Interviewer: What is the target, and where does the binder sit?

Designer: It is a polymerase nucleotidyl transferase domain-containing protein from an unclassified Nitrospirota bacterium, possibly just one domain. The binder, a nanobody, covers a helical face and reaches neighbouring strands with its CDR3 loop. All structures and binding effects here come from computational prediction, not laboratory tests.

Interviewer: Numbering runs sequentially along each chain. The target is: MQTILYYKKNSLKYLSKIEKYAIKQFVKLIKTALGENLIDIEIFGSKVRGDFTQESDIDILIIVKDRTLDVMDKVGDIASELIFKYNLPLSPVVFSEYEYKINTDMLSPFTLNVKAEGVKL

The starting nanobody is: QVQLVESGGGLVQAGGSLRLSCAVSGRTFSNIVFGWFRQAPGKEREFVAGIGWSRGYTYVADSAKGRFTISRDNAKNSVYLQMDSLKPEDTALYYCAALELRPHPGGYRFRPILYWGQGTQVTVSS

Predicted complex (target, then binder):
Amino acid sequence: MQTILYYKKNSLKYLSKIEKYAIKQFVKLIKTALGENLIDIEIFGSKVRGDFTQESDIDILIIVKDRTLDVMDKVGDIASELIFKYNLPLSPVVFSEYEYKINTDMLSPFTLNVKAEGVKL
Amino acid sequence: QVQLVESGGGLVQAGGSLRLSCAVSGRTFSNIVFGWFRQAPGKEREFVAGIGWSRGYTYVADSAKGRFTISRDNAKNSVYLQMDSLKPEDTALYYCAALELRPHPGGYRFRPILYWGQGTQVTVSS
């Protein structure tokens, strides 16, 4: 039981307090803006693996039912606000559920890596 | 390209007010945020206030809350920072900044583009 709790705490161990706070705000705003269109939101990449540099992005996967121009605008608006406010390199990646499935079925290295390392927000 | 030109800085006594202006030119997108940062001598540049261009959502740093107000005039392509109840601690070089998140062509990602003005000096005497 202690090992499980320690592991869960360590899943975001490479994020600073301000990074965690900014990500929480991002998730809240994304959920509100996308509503039922939002299927999943996860953090992945070097900030999860631990091989980040000072120039590394904070990679966030967003999966939606329909990836329309309106969705991209909303995600971009929210991300730009928080990047600007917190001076943090948030890097959203937006897939429709259909696009993500196709890329996974075709063994895309990107989606396979995200499936292996992604942490649900 | 986006160009940002600040004006309105100067010398003011403590308790006074200044209004900074940022003239925005060039092509802009709905995925863009404008705002103000400041940098005092020997300190890191810090966020002051921001405003979304299309939605007009504003946010202000805790150090400026209740004293500074950010606004925009889309017809004049300008962003303003009204600074009231100024303190000597507000002395800094103030920069207008913009962040654009441009979707990659045919892609699932965004390309961040950051623009800075040249800065305008604000000096608050005690």

The binder's Leu99, in CDR3, rests against the target's Ser80, Ile83 and Phe84. Is a variant with phenylalanine there predicted to bind worse?

Designer: Yes, worse, and it has no reliable pose. The rigid ring may fit poorly against the helix. The starting design remains our baseline, the best so far.

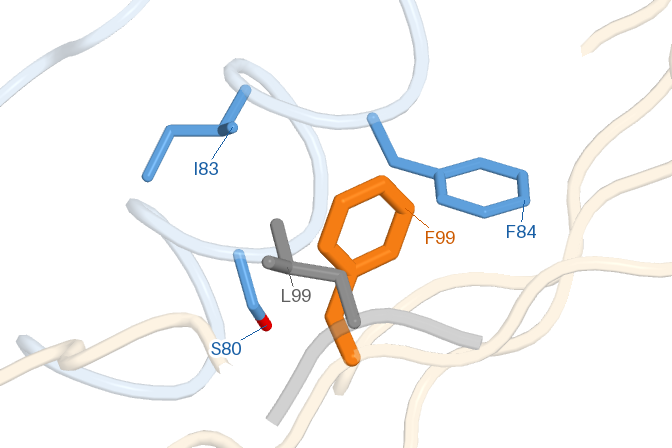
Phenylalanine in place of Leu99, overlaid on the earlier pose near Ser80, Ile83 and Phe84, with the old side chain gray, the new orange and target residues blue. Only one of the repeated predictions is pictured each time, with dashes for its possible hydrogen bonds; the text goes by what most predictions agree on, which may be fewer bonds.

Interviewer: Take alanine in place of Gly35 in CDR1, with tyrosine in place of Phe110 in CDR3. The glycine grazes the target's Phe84, and the phenylalanine contacts its Met72, Val75, Gly76 and Pro92. Would these likely compromise the hold?

Designer: Unlikely; the predicted hold tightens, making this the baseline. Ala35 packs against Phe84, while Tyr110 keeps the old contacts and hydrogen-bonds to Met72's backbone. Either substitution could be responsible.

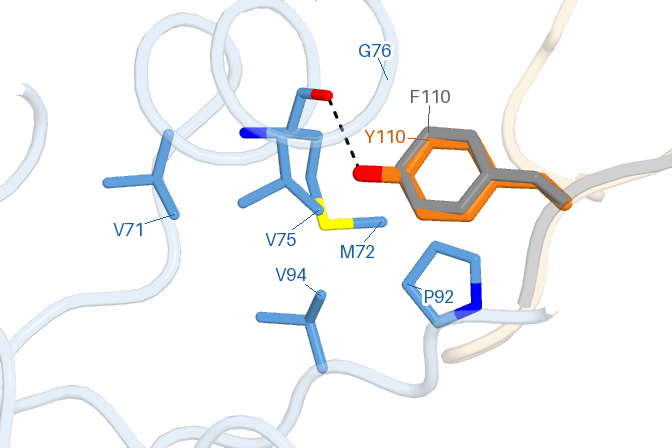
Tyrosine in place of Phe110, beside the target's Met72, Val75, Gly76 and Pro92.

Interviewer: Tyr108, in CDR3, lies against the target's Arg67, Val94, Phe95 and Glu99, with a backbone hydrogen bond to Val94. Predict what arginine in its place does to engagement.

Designer: Probably much weaker engagement, with no dependable pose. Losing the aromatic ring and bringing positive charge near Arg67 could both hurt.

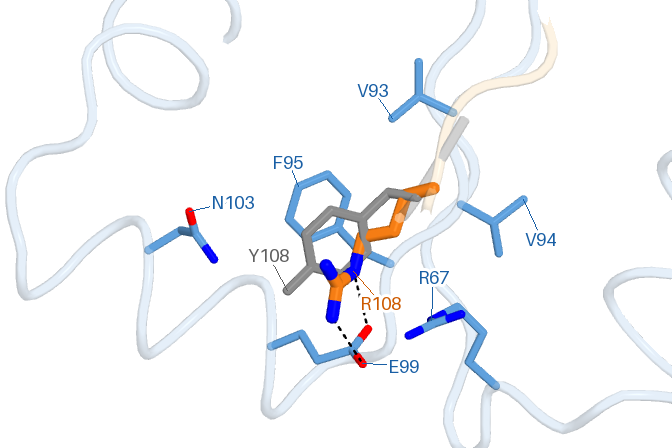
Arginine in place of Tyr108, near the target's Arg67, Val94, Phe95 and Glu99.

Interviewer: In CDR2, Ser54 hydrogen-bonds to the target's Asp77 through side chain and backbone, and Tyr59 touches its Lys85. With leucine in place of Ser54 and arginine in place of Tyr59, is predicted binding worse?

Designer: Yes, worse. Leu54 lies against Asp77 without those bonds, and its backbone bonds to the target's Glu81. Arg59 moves onto Phe84, which the binder's Ala35 and Phe37 leave. The lost hydroxyl or repulsion from Lys85 might explain it, but the two aren't separated.

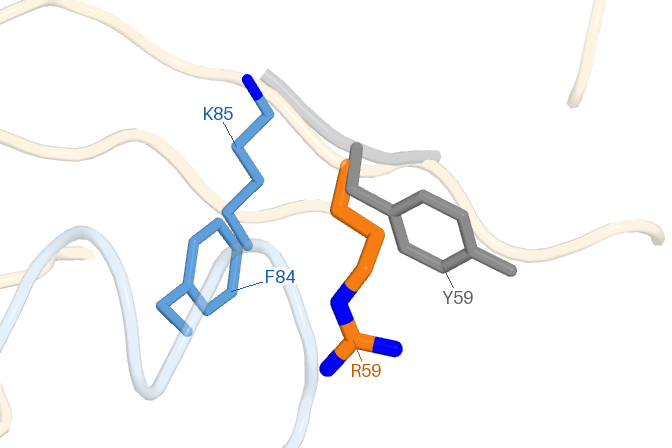
Arginine in place of Tyr59 near the target's Phe84 and Lys85, with the old binder overlaid on the new pose.

Interviewer: Pro103, in CDR3, touches the target's Met72. Would methionine in its place likely loosen the hold?

Designer: Yes, the predicted hold is far weaker, and no convincing pose emerges. Proline's rigidity may help shape the loop.

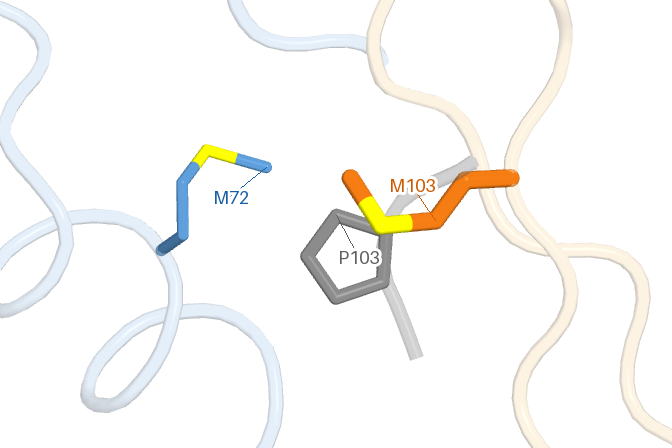
Methionine in place of Pro103, beside the target's Met72.

Interviewer: Gly52, in CDR2, just brushes the target's Asp77. What do you predict for serine in its place?

Designer: Probably no change in engagement, so the baseline stays. Ser52 hydrogen-bonds to Asp77, while the binder's Ala97 loses Phe84. The gain and loss may cancel.

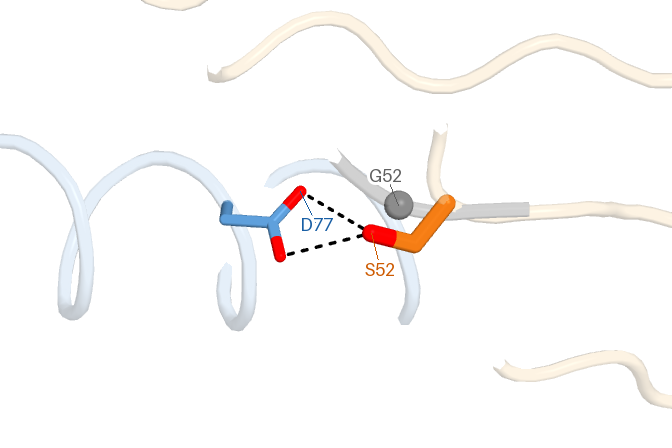
Serine in place of Gly52, beside the target's Asp77.

Interviewer: Leu99 still meets the target's Ser80, Ile83 and Phe84. Is a variant with arginine there expected to bind worse?

Designer: No, about equally, and it isn't kept. Arg99 only skims those residues, while the binder's Arg55 and Gly56 gain backbone bonds to the target's Glu81. Its flexible chain may adapt where a ring cannot.

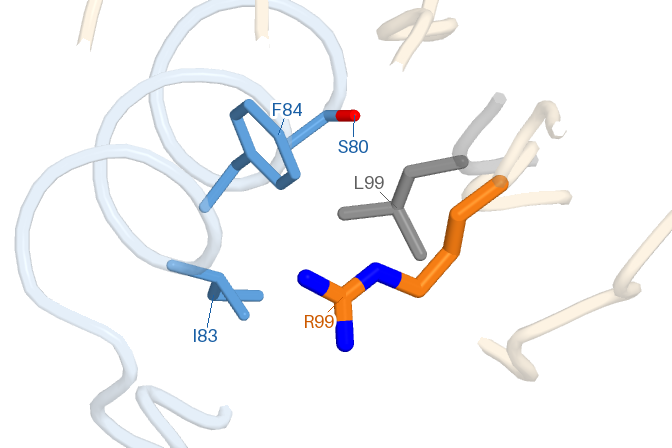
Arginine in place of Leu99, near the target's Ser80, Ile83 and Phe84.

Interviewer: Would glycine in place of Leu99, against those same residues, likely compromise the hold?

Designer: Yes, severely, by prediction, leaving no trustworthy pose. Glycine probably leaves a gap and makes the loop floppier.

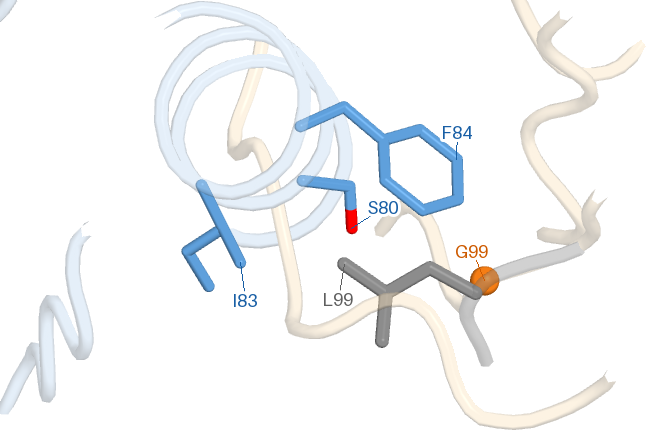
Glycine in place of Leu99, overlaid on the earlier pose near the target's Ser80, Ile83 and Phe84.

Interviewer: Ala35 sits against the target's Phe84. Predict the consequence of tyrosine in its place.

Designer: Probably no change in engagement, so alanine stays. Tyr35 touches Phe84, but the binder's framework residue Phe37 no longer does. The larger ring seems to trade one contact for another.

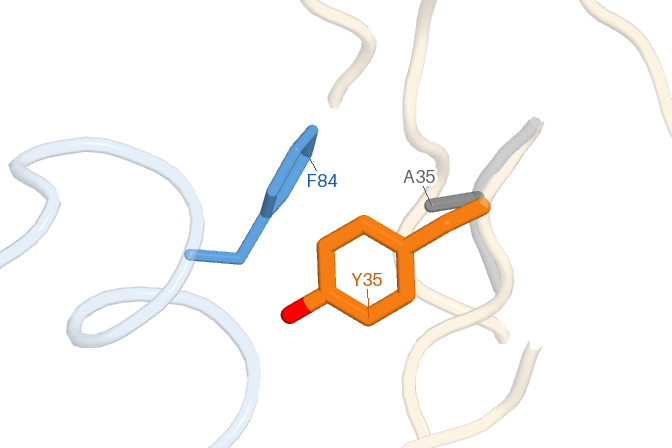
Tyrosine in place of Ala35 beside the target's Phe84, with the old binder overlaid on the new pose.

Interviewer: Val33, in CDR1, contacts the target's Asp77, Ser80 and Phe84. With alanine in its place, is predicted binding worse?

Designer: No, far better, and this becomes the baseline. Ala33 makes only faint contact with Ser80 and Phe84. Elsewhere, the binder's Tyr57 reaches the target's Ile78, and Tyr110 gains backbone bonds to the target's Ser91 and Pro92, although Arg55 loses a salt bridge to Glu81. Less bulk may let the nanobody seat better.

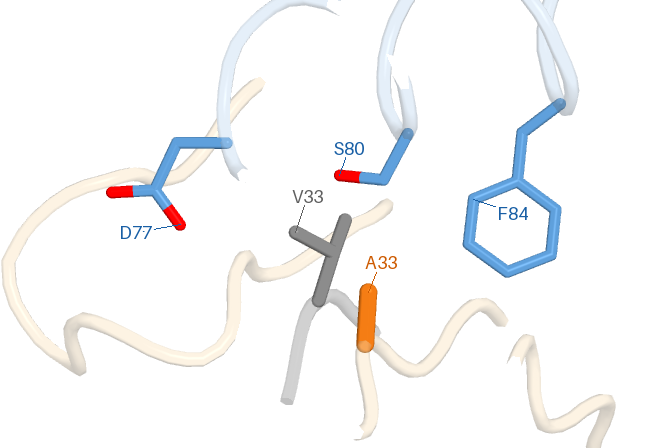
Alanine in place of Val33, near the target's Asp77, Ser80 and Phe84.

Interviewer: Besides those backbone bonds, Tyr110 touches the target's Met72, Val75 and Pro92 and hydrogen-bonds to Met72's backbone. Would serine in its place likely weaken the hold?

Designer: Unlikely; the predicted hold tightens, so serine joins the baseline. Ser110 keeps only the backbone bond to Ser91. However, the binder's Tyr108 now hydrogen-bonds to the target's Asn103 and meets the target's Phe110, and Arg109 lies closer against the target's Asp59. Removing the ring may let CDR3 settle.

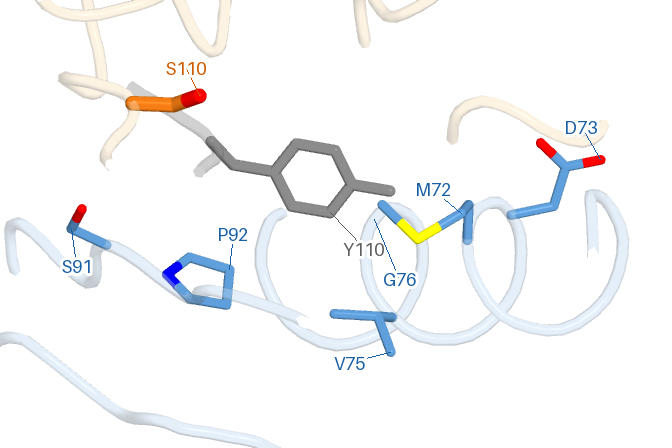
Serine in place of Tyr110, near the target's Met72, Val75, Ser91 and Pro92.

Interviewer: Gly52 grazes the target's Asp77 and Ser80. Arg109, in CDR3, forms a salt bridge with the target's Asp59, close to its Arg49. Predict the effect of leucine in place of Gly52 with glutamate in place of Arg109.

Designer: Probably much weaker engagement, without a credible pose. Glutamate could repel Asp59 and leucine could crowd the helix, but neither can be singled out.

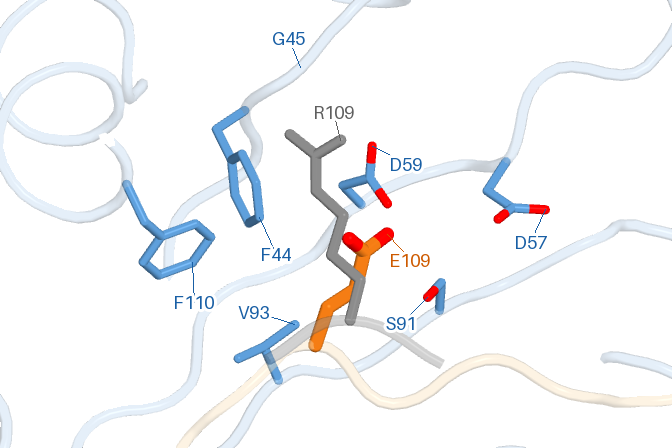
Glutamate in place of Arg109, near the target's Asp57, Asp59, Ser91 and Val93.

Interviewer: Arg111, in CDR3, lightly touches the target's Glu55 and Asp57. Is a variant with lysine there predicted to bind worse?

Designer: No, about equally, so arginine stays. Lysine keeps the charge and the same glancing contacts, which probably explains it.

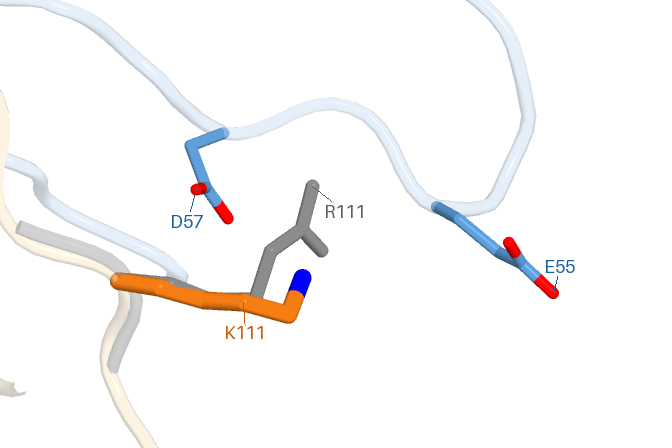
Lysine in place of Arg111, near the target's Glu55 and Asp57.

Interviewer: On this baseline, with Gly52 brushing the target's Asp77 and Ser80, would serine in its place likely compromise the hold?

Designer: Yes, the predicted hold is far weaker. Ser52 presses against Asp77 without a hydrogen bond, and neighbouring Trp53 loses its contacts with the target's Met72, Gly76 and Asp77. The substitution was neutral earlier, so the reseated loop may have less room now.

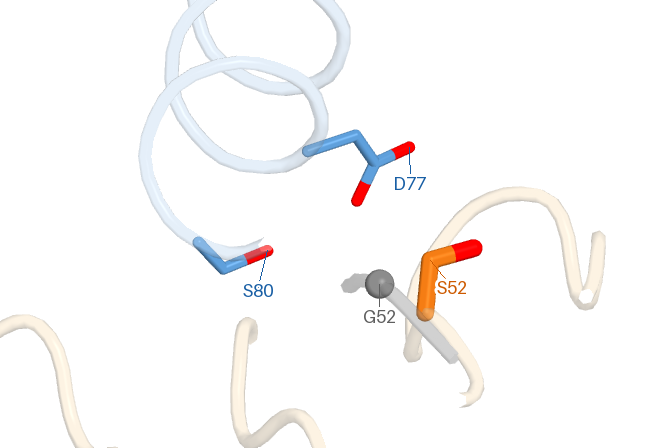
Serine in place of Gly52, near the target's Asp77 and Ser80.

Interviewer: Trp53 covers the target's Met72 and Gly76, and both it and Ser54 hydrogen-bond to Asp77. Predict the consequence of alanine in place of both.

Designer: Probably weaker engagement. Their backbone bonds to Asp77 survive, but the ring's packing and the hydroxyl's bond disappear. The pose shifts, and the binder's Tyr57 loses the target's Asp77, Ile78 and Glu81. Either side chain, or both, may steady CDR2.

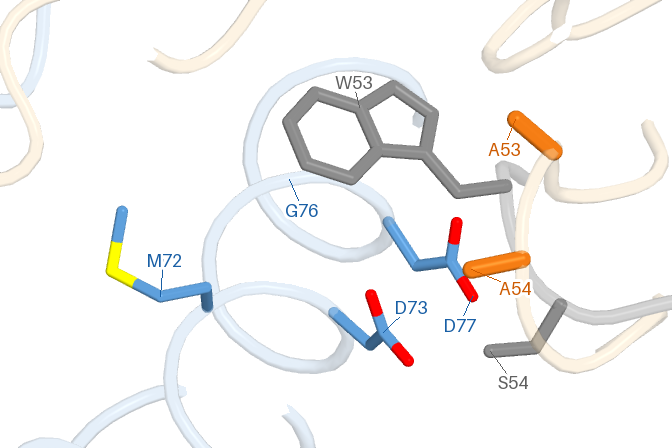
Alanine in place of Trp53 and Ser54, near the target's Met72, Asp73, Gly76 and Asp77.

Interviewer: Which design comes out best overall?

Designer: The one with alanine in place of Val33 and Gly35, and serine in place of Phe110. It is predicted to bind far better than the start, with a confidently modelled interface. Its sequence is: QVQLVESGGGLVQAGGSLRLSCAVSGRTFSNIAFAWFRQAPGKEREFVAGIGWSRGYTYVADSAKGRFTISRDNAKNSVYLQMDSLKPEDTALYYCAALELRPHPGGYRSRPILYWGQGTQVTVSS

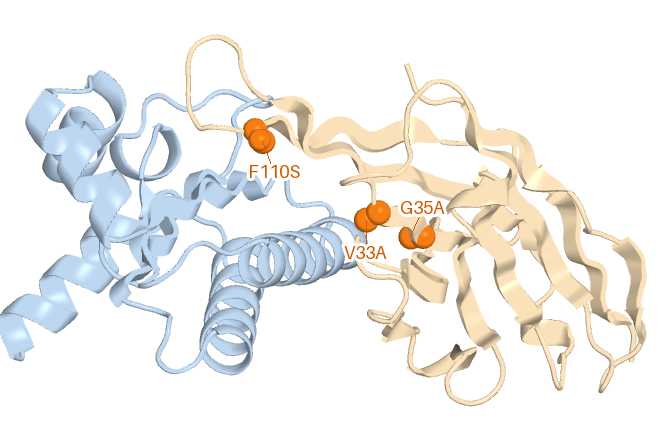
The final complex, with the target pale blue, the binder pale orange and side chains differing from the start as orange spheres.

Interviewer: What does this target want from a binder?

Designer: The predictions favor a nonpolar cradle for the target's Phe84, made from the binder's Ala35, Phe37, Phe47, Leu99 and Leu114. Along the helix, they favor Trp53 over the target's Met72 and Gly76, Ser54 bonding to its Asp77, and Tyr57 and Tyr59 against its Glu81. In CDR3, they favor aromatic Tyr108 by the target's Phe95 and Asn103, with positive Arg109 facing its Asp59, though the evidence for residues 53, 54, 59 and 109 comes from paired substitutions.

They also favor small side chains at binder positions 33 and 110, glycine at 52 and proline at 103. They count against phenylalanine or glycine at 99 and arginine at 108, and suggest rechecking a harmless substitution whenever its surroundings change.